Review of minibinder variants against a gammaproteobacterial surface antigen domain-containing protein

Target, a surface antigen domain-containing protein from Gammaproteobacteria: MKKGNYMRNSLVIRSIGFAFMFAISISTTQTYAQYERVEPITQSEYKERAHKILKFNADRDQWVGKSVDDLALAWGGPTDTYNRADGGRHVTYRERTYYKYSMLGSVSRYCDTLFVSNAKGIIQSWQASGSCDTLESMKQELINRYN

Starting minibinder, 94 residues: MFEEIKKNLEDLLKELREYNARMVEKIDGRGEVPTKEEIEENLSMQDKFNKIKQEFSEVVAELTPGQRKKILGLRAQFTWVWGDSFDRVKNSDN

Structure prediction before any mutation:
Amino acid sequence: MKKGNYMRNSLVIRSIGFAFMFAISISTTQTYAQYERVEPITQSEYKERAHKILKFNADRDQWVGKSVDDLALAWGGPTDTYNRADGGRHVTYRERTYYKYSMLGSVSRYCDTLFVSNAKGIIQSWQASGSCDTLESMKQELINRYN
Amino acid sequence: MFEEIKKNLEDLLKELREYNARMVEKIDGRGEVPTKEEIEENLSMQDKFNKIKQEFSEVVAELTPGQRKKILGLRAQFTWVWGDSFDRVKNSDN
């Protein structure tokens, strides 16, 4: 999976901002909000989301048991690293998963993947936070629906 | 320990497959909606899965590459079946 410093990619921001249409997004947003429970999500849309979650998990699970150095060779340098007193490391990769430019400014959402290694640099686990394609996001939707 | 983790995950996968079979028959076969208890059952399997993942993370450095691959394969199977189950449950209210 490609990662990078999305926050410093001014080309992406300029391109999106330059193409921004001021009137269309207002009308579309209001119409969609008024249809809060009108249209059920199709089976194909759910299937696509399941595939995204499977790919997201597979891309990260493949590193469990491998070294943080191998991860860095494939994914590049991490966004942040924290060195634990026991010699293990927390290595974080931030990815922009949403970007929208509007007349009021830009909105970005991020997915952070944290890889946890032991002192030998062996990745033991990962976890994701933010706007990520995860099973946890599906679990939260179910909880919210029945609370 | 590899054998314990493997067994726990295999047992959880069996539980999930049996749950999913019941929901296929109920939702797809009879057009019924899941009960609150069945929703809680679905969610509880995620909690069990998270516990097994934590146990695996504590020992993964001591496992062979083949052992790691086996467990990760079982984890991938859980992810797919649970996602299918979630998709079915969510669509049943439509």

The site is mostly helical. One target stretch presents Y46, A50, L54 and D61, and another presents L135, M138, K139, L142, R145 and Y146. Target loop residues V64 and G65 and strand residues I122 and Q124 add a further patch. The binder engages these surfaces mainly through helices 2 and 3.

All structures and binding effects here are computed, not measured. Each variant is compared with its parent, the best design up to that point.

1. The predicted affinity of L43E + A76V trails the parent's by a wide margin. In the parent, L43 on helix 2 rests against target K139, L142 and I143, while A76 on helix 3 only grazes target L54. The variant has no reliable bound model. A charge beside nonpolar side chains is a plausible cost, but the two changes cannot be separated. Both are dropped.

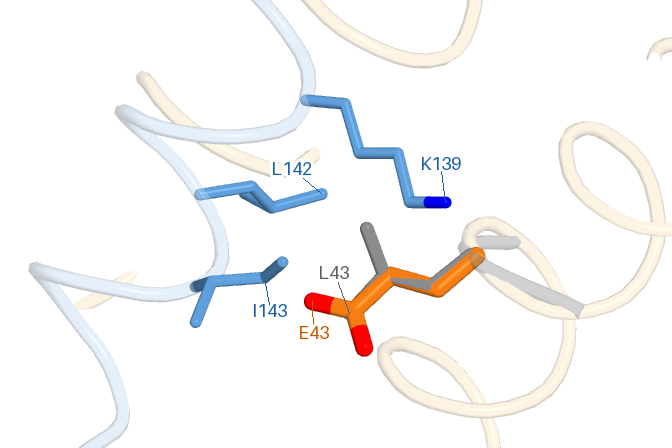
L43E overlaid on the parent's pose near target K139, L142 and I143, with the old side chain gray, the new one orange and target residues blue. Only one of the repeated predictions is pictured each time, with dashes for its possible hydrogen bonds; the description keeps to bonds found in a majority of the models.

2. The modelled interaction between the target and the T79E variant suffers badly. T79 on helix 3 sits against target L54 and L135, and the glutamate variant cannot be placed with confidence. A longer, charged side chain probably fits poorly between two leucines. T79 stays.

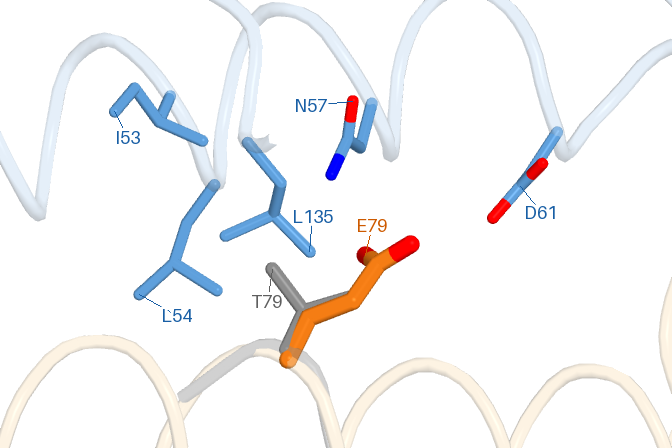
T79E overlaid on the parent's pose, with target I53, L54, N57, D61 and L135.

3. With R75F, the binder's predicted hold on the target loosens. R75 on helix 3 forms a salt bridge with target D61, which phenylalanine cannot do. That loss is the likely cause, although the variant's binding geometry is uncertain. The parent stands.

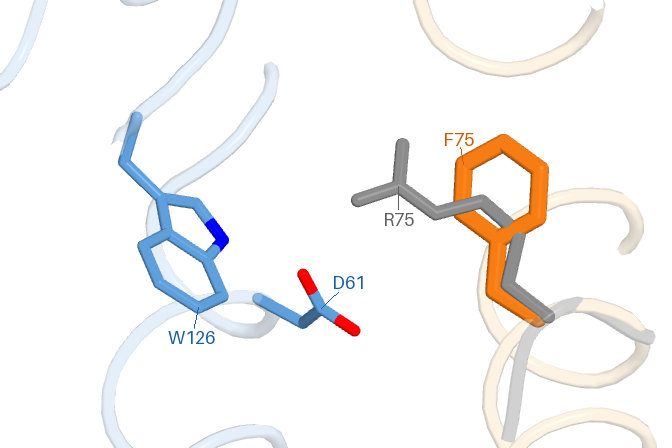
R75F overlaid on the parent's pose, with target D61 and W126.

4. If W82A is introduced, binding is expected to improve greatly. W82 on helix 3 contacts target L135, M138 and K139, whereas alanine reaches only L135. The binder repositions: its T79 gains target I53 and N57, and its D84 forms a salt bridge with target K47. Meanwhile, binder I39 leaves target L142, and binder Q46 leaves target L135 and K139. The bulky indole may have been keeping helix 3 from seating well. This variant becomes the parent.

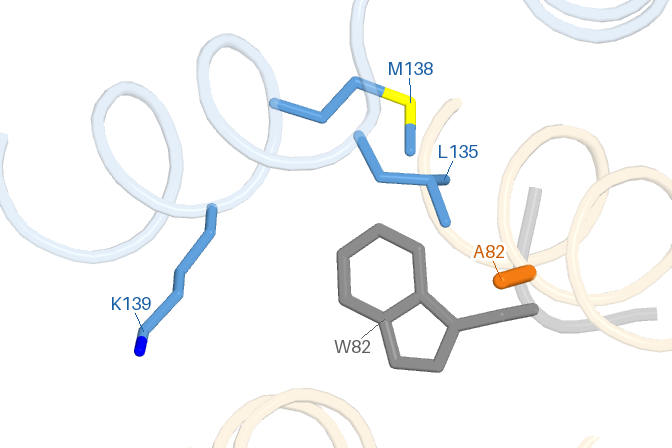
W82A with target L135, M138 and K139.

5. The N91W variant's computed grip is far looser than the parent's. N91, near the end of helix 3, lies against target Y46, while tryptophan meets target I41 instead. In the shifted complex, binder I39 regains target L142, but binder D84 loses its salt bridge to target K47. The large ring may not fit where asparagine sits. N91 stays.

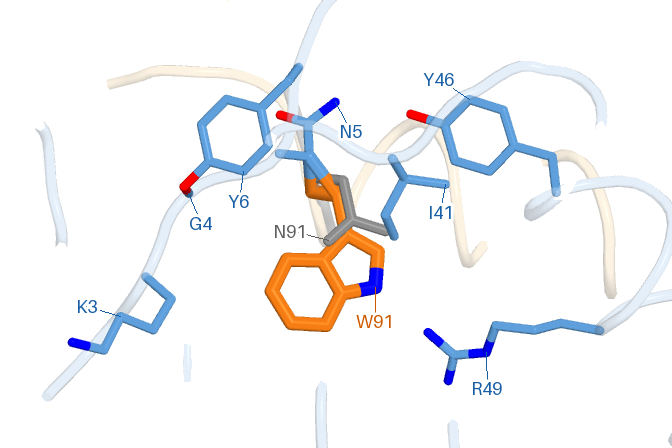
N91W with target I41, Y46 and R49, the parent overlaid on the variant's pose.

6. For R75F + D93L, the prediction is much worse binding. Both positions are on helix 3. F75 gives up the salt bridge to target D61 and finds no lasting partner, while L93 trades a salt bridge with target R145 for packing against R145 and Y146. The binder moves, separating its L72 from target V64 and its T79 from target N57. R75F is suspect because it is unfavorable alone, but the share due to D93L is unknown. Neither is kept.

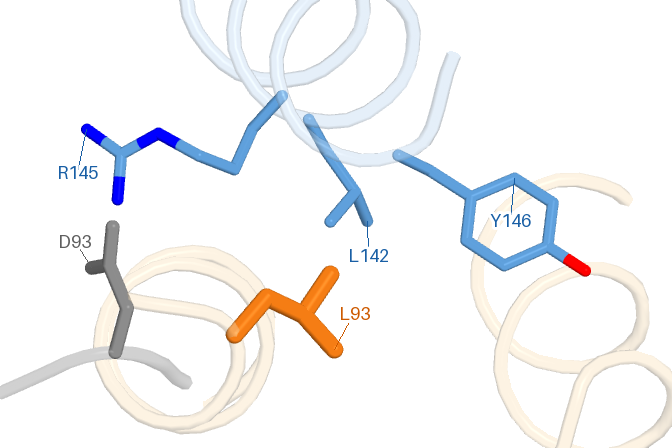
D93L with target L142, R145 and Y146.

7. The predicted affinity of N50Y + F78I roughly equals the parent's. N50 on helix 2 only brushes target E136 and K139, and F78 on helix 3 leans on target L135. Neither replacement holds a consistent contact, and a shift takes binder T79 off target I53. The lost contacts seem to matter little, unless the changes offset each other. The parent is retained.

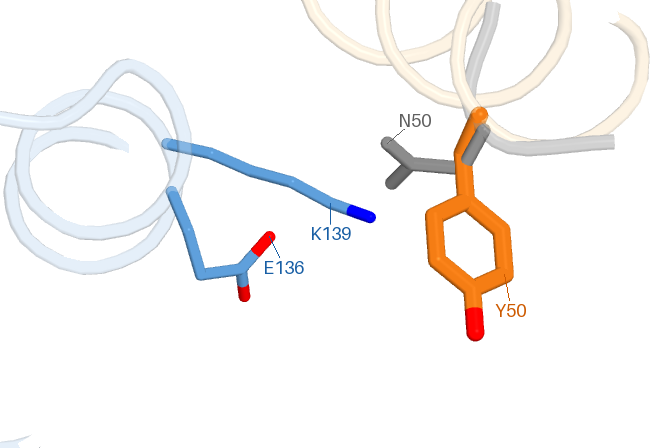
N50Y with target E136 and K139.

8. The computed interaction between the target and the N91A variant suffers severely. Alanine removes the amide from the residue lying against target Y46, and no dependable pose emerges. Since a small replacement also fares poorly, excess bulk cannot be the whole explanation at this position. The change is dropped.

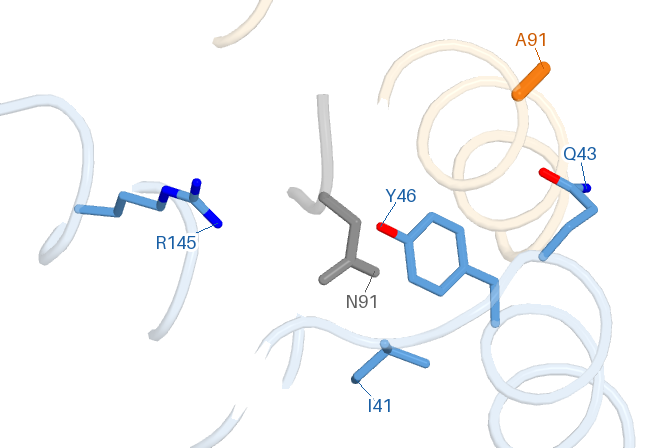
N91A overlaid on the parent's pose, with target I41, Q43, Y46 and R145.

9. With N91M, the modelled hold on the target loosens sharply. Methionine keeps the contact with target Y46 and adds I41, but the binder shifts and its D84 again parts from target K47. Three largely nonpolar replacements of different sizes all lose, suggesting that asparagine's compact polar group matters, although the contacts do not show how. N91 stays.

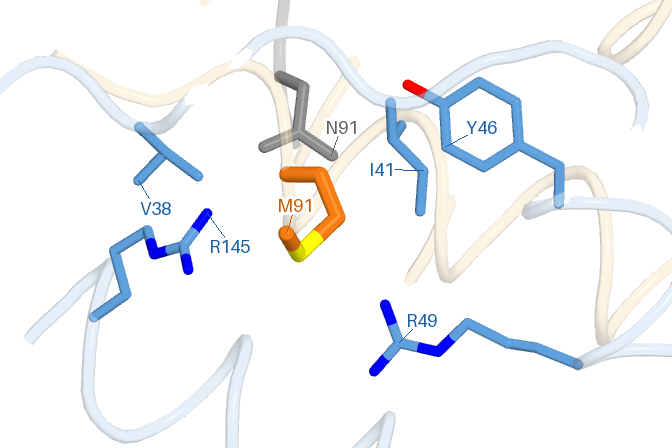
N91M with target V38, I41, Y46, R49 and R145.

10. If S57L + V60L is introduced, binding is expected to weaken greatly. On helix 2, S57 touches target Q124, and V60 touches target V64 and Q124. The variant yields no trustworthy complex. Two larger side chains may crowd this strand and loop patch, but neither can be blamed individually. Both are dropped.

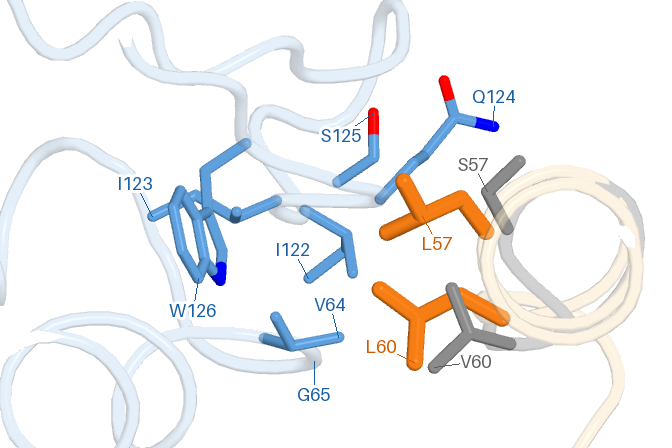
S57L + V60L overlaid on the parent's pose, with target V64, G65, I122 and Q124.

11. The F86I variant's predicted grip is tighter than the parent's. On helix 3, isoleucine meets the same target residues as phenylalanine, M138 and L142. The binder resettles, bringing its I39 and N42 onto target L142 and its Q46 onto target K139. A smaller hydrophobic side chain plausibly lets helix 2 approach. Binder T79 loses target I53 and L135, and binder D84 loses target K47, so that salt bridge appears dispensable. The new parent carries W82A + F86I.

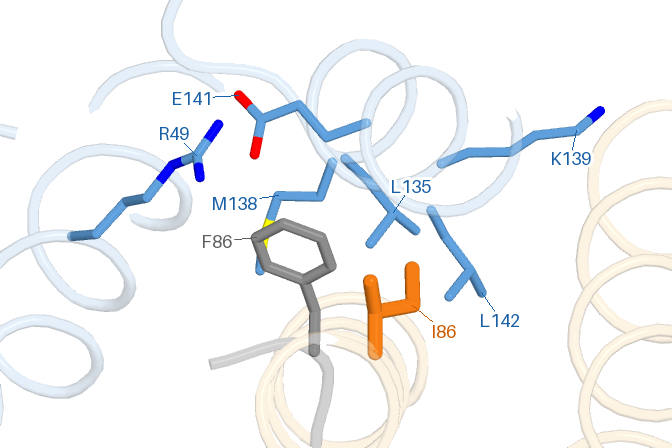
F86I with target L135, M138, K139, E141 and L142.

12. For Q46I + D87F, predicted binding is about the same. On helix 2, I46 keeps glutamine's contact with target K139 and adds L135. On helix 3, F87 keeps aspartate's contact with target Y46 and adds T42. Binder V89 also reaches target L142. The extra packing brings no clear gain, for reasons the contacts leave open, and neither change is kept.

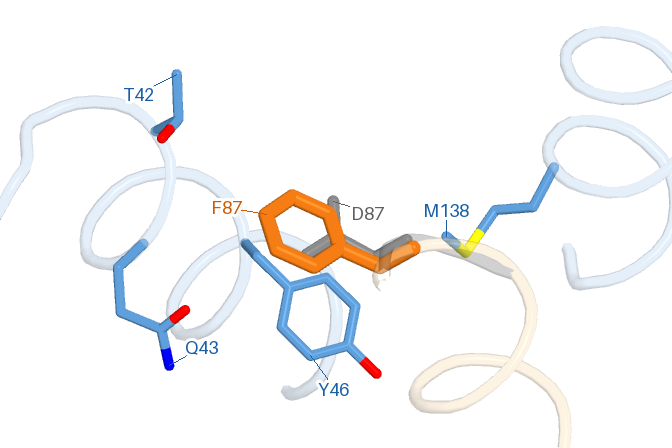
D87F with target T42, Q43, Y46 and M138.

13. The computed affinity of D87N about matches the parent's. Aspartate and asparagine both rest against target Y46, which suggests that this contact does not need a negative charge. The parent keeps D87.

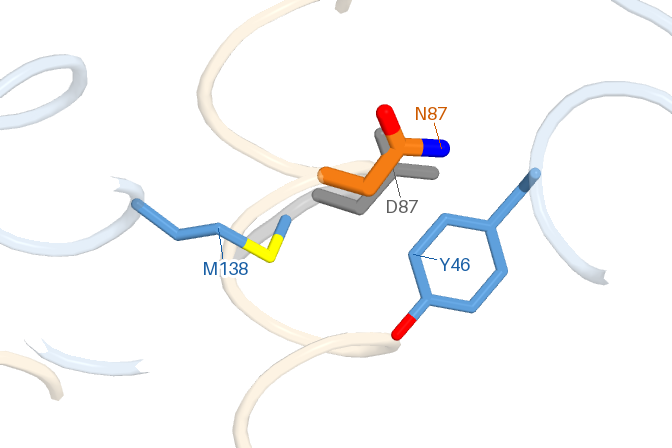
D87N with target Y46 and M138.

14. The predicted interaction between the target and the R68V + F78V variant suffers heavily. On helix 3, R68 lies against target G65 and hydrogen-bonds to its backbone, while F78 contacts target L135. Neither valine stays in touch with the target, and binder I39 slips off target L142 as the pose changes. Variant 7 tolerates losing F78, which points toward R68V as the costlier change without isolating it. Both are dropped.

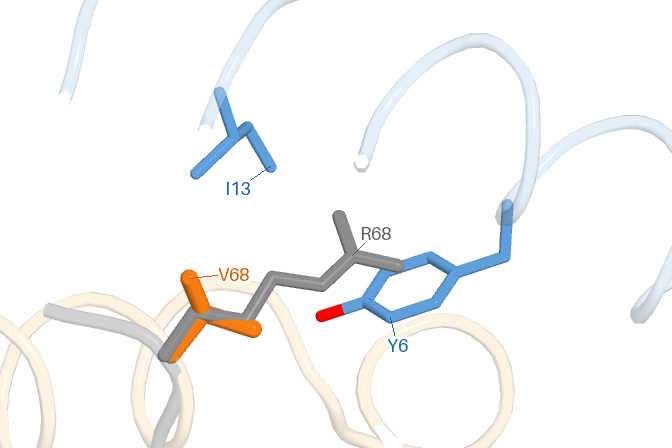
R68V with target Y6 and I13, the parent overlaid on the variant's pose.

15. With G83L + D93L, the binder's predicted hold tightens. G83 on helix 3 scarcely reaches target Y46, L135 and M138. Leucine packs against all three plus A50 and I53, and makes a backbone hydrogen bond with Y46. L93 again exchanges the salt bridge to target R145 for packing against R145 and Y146. Binder T79 regains target L135 as binder F78 leaves it, and binder V89 and K90 meet target L142 as binder N42 leaves it. Filling a hydrophobic gap at position 83 is a plausible explanation, but neither change is tested alone. Both are kept.

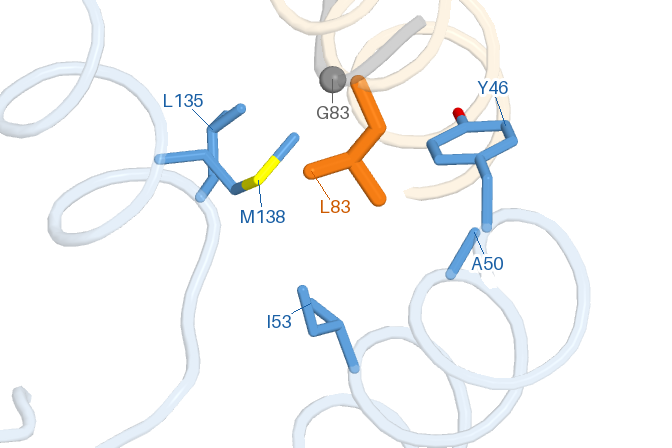
G83L with target Y46, A50, I53, L135 and M138.

The best design overall is variant 15, carrying W82A + G83L + F86I + D93L. It is predicted to bind far better than the start, and its interface is modelled with confidence.

Final sequence: MFEEIKKNLEDLLKELREYNARMVEKIDGRGEVPTKEEIEENLSMQDKFNKIKQEFSEVVAELTPGQRKKILGLRAQFTWVALDSIDRVKNSLN

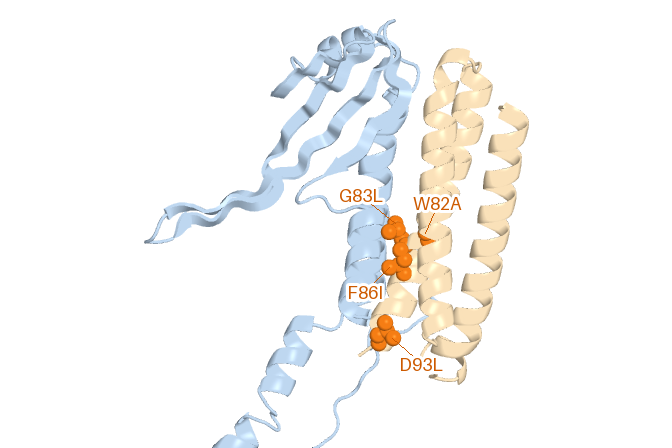
The whole final complex, with the target pale blue, the binder pale orange and the side chains that differ from the start as orange spheres.

The predictions favor a binder whose helix 3 presents well-sized nonpolar side chains to the target surface around L135, M138 and L142. Alanine at binder position 82 and isoleucine at 86 each outperform a larger aromatic residue. Leucines at 83 and 93 are favored as a pair, the first sitting among target Y46, A50, I53, L135 and M138, the second against target R145 and Y146. Binder W80, against target A50, H51 and L54, and binder D47, paired with target K139, appear in both the starting and final interfaces but are untested.

Around that core, the predictions favor keeping binder R75 for target D61, binder N91 despite its unclear role, and probably binder R68 for the backbone of target G65. They disfavor glutamate at binder position 79 and nonpolar replacements at 91. Paired changes also argue, less firmly, against a charge at 43 and extra bulk at 57 and 60. Binder positions 46, 50, 78 and 87 appear more tolerant, though added hydrophobic contact at 46 and 87 brings no predicted benefit.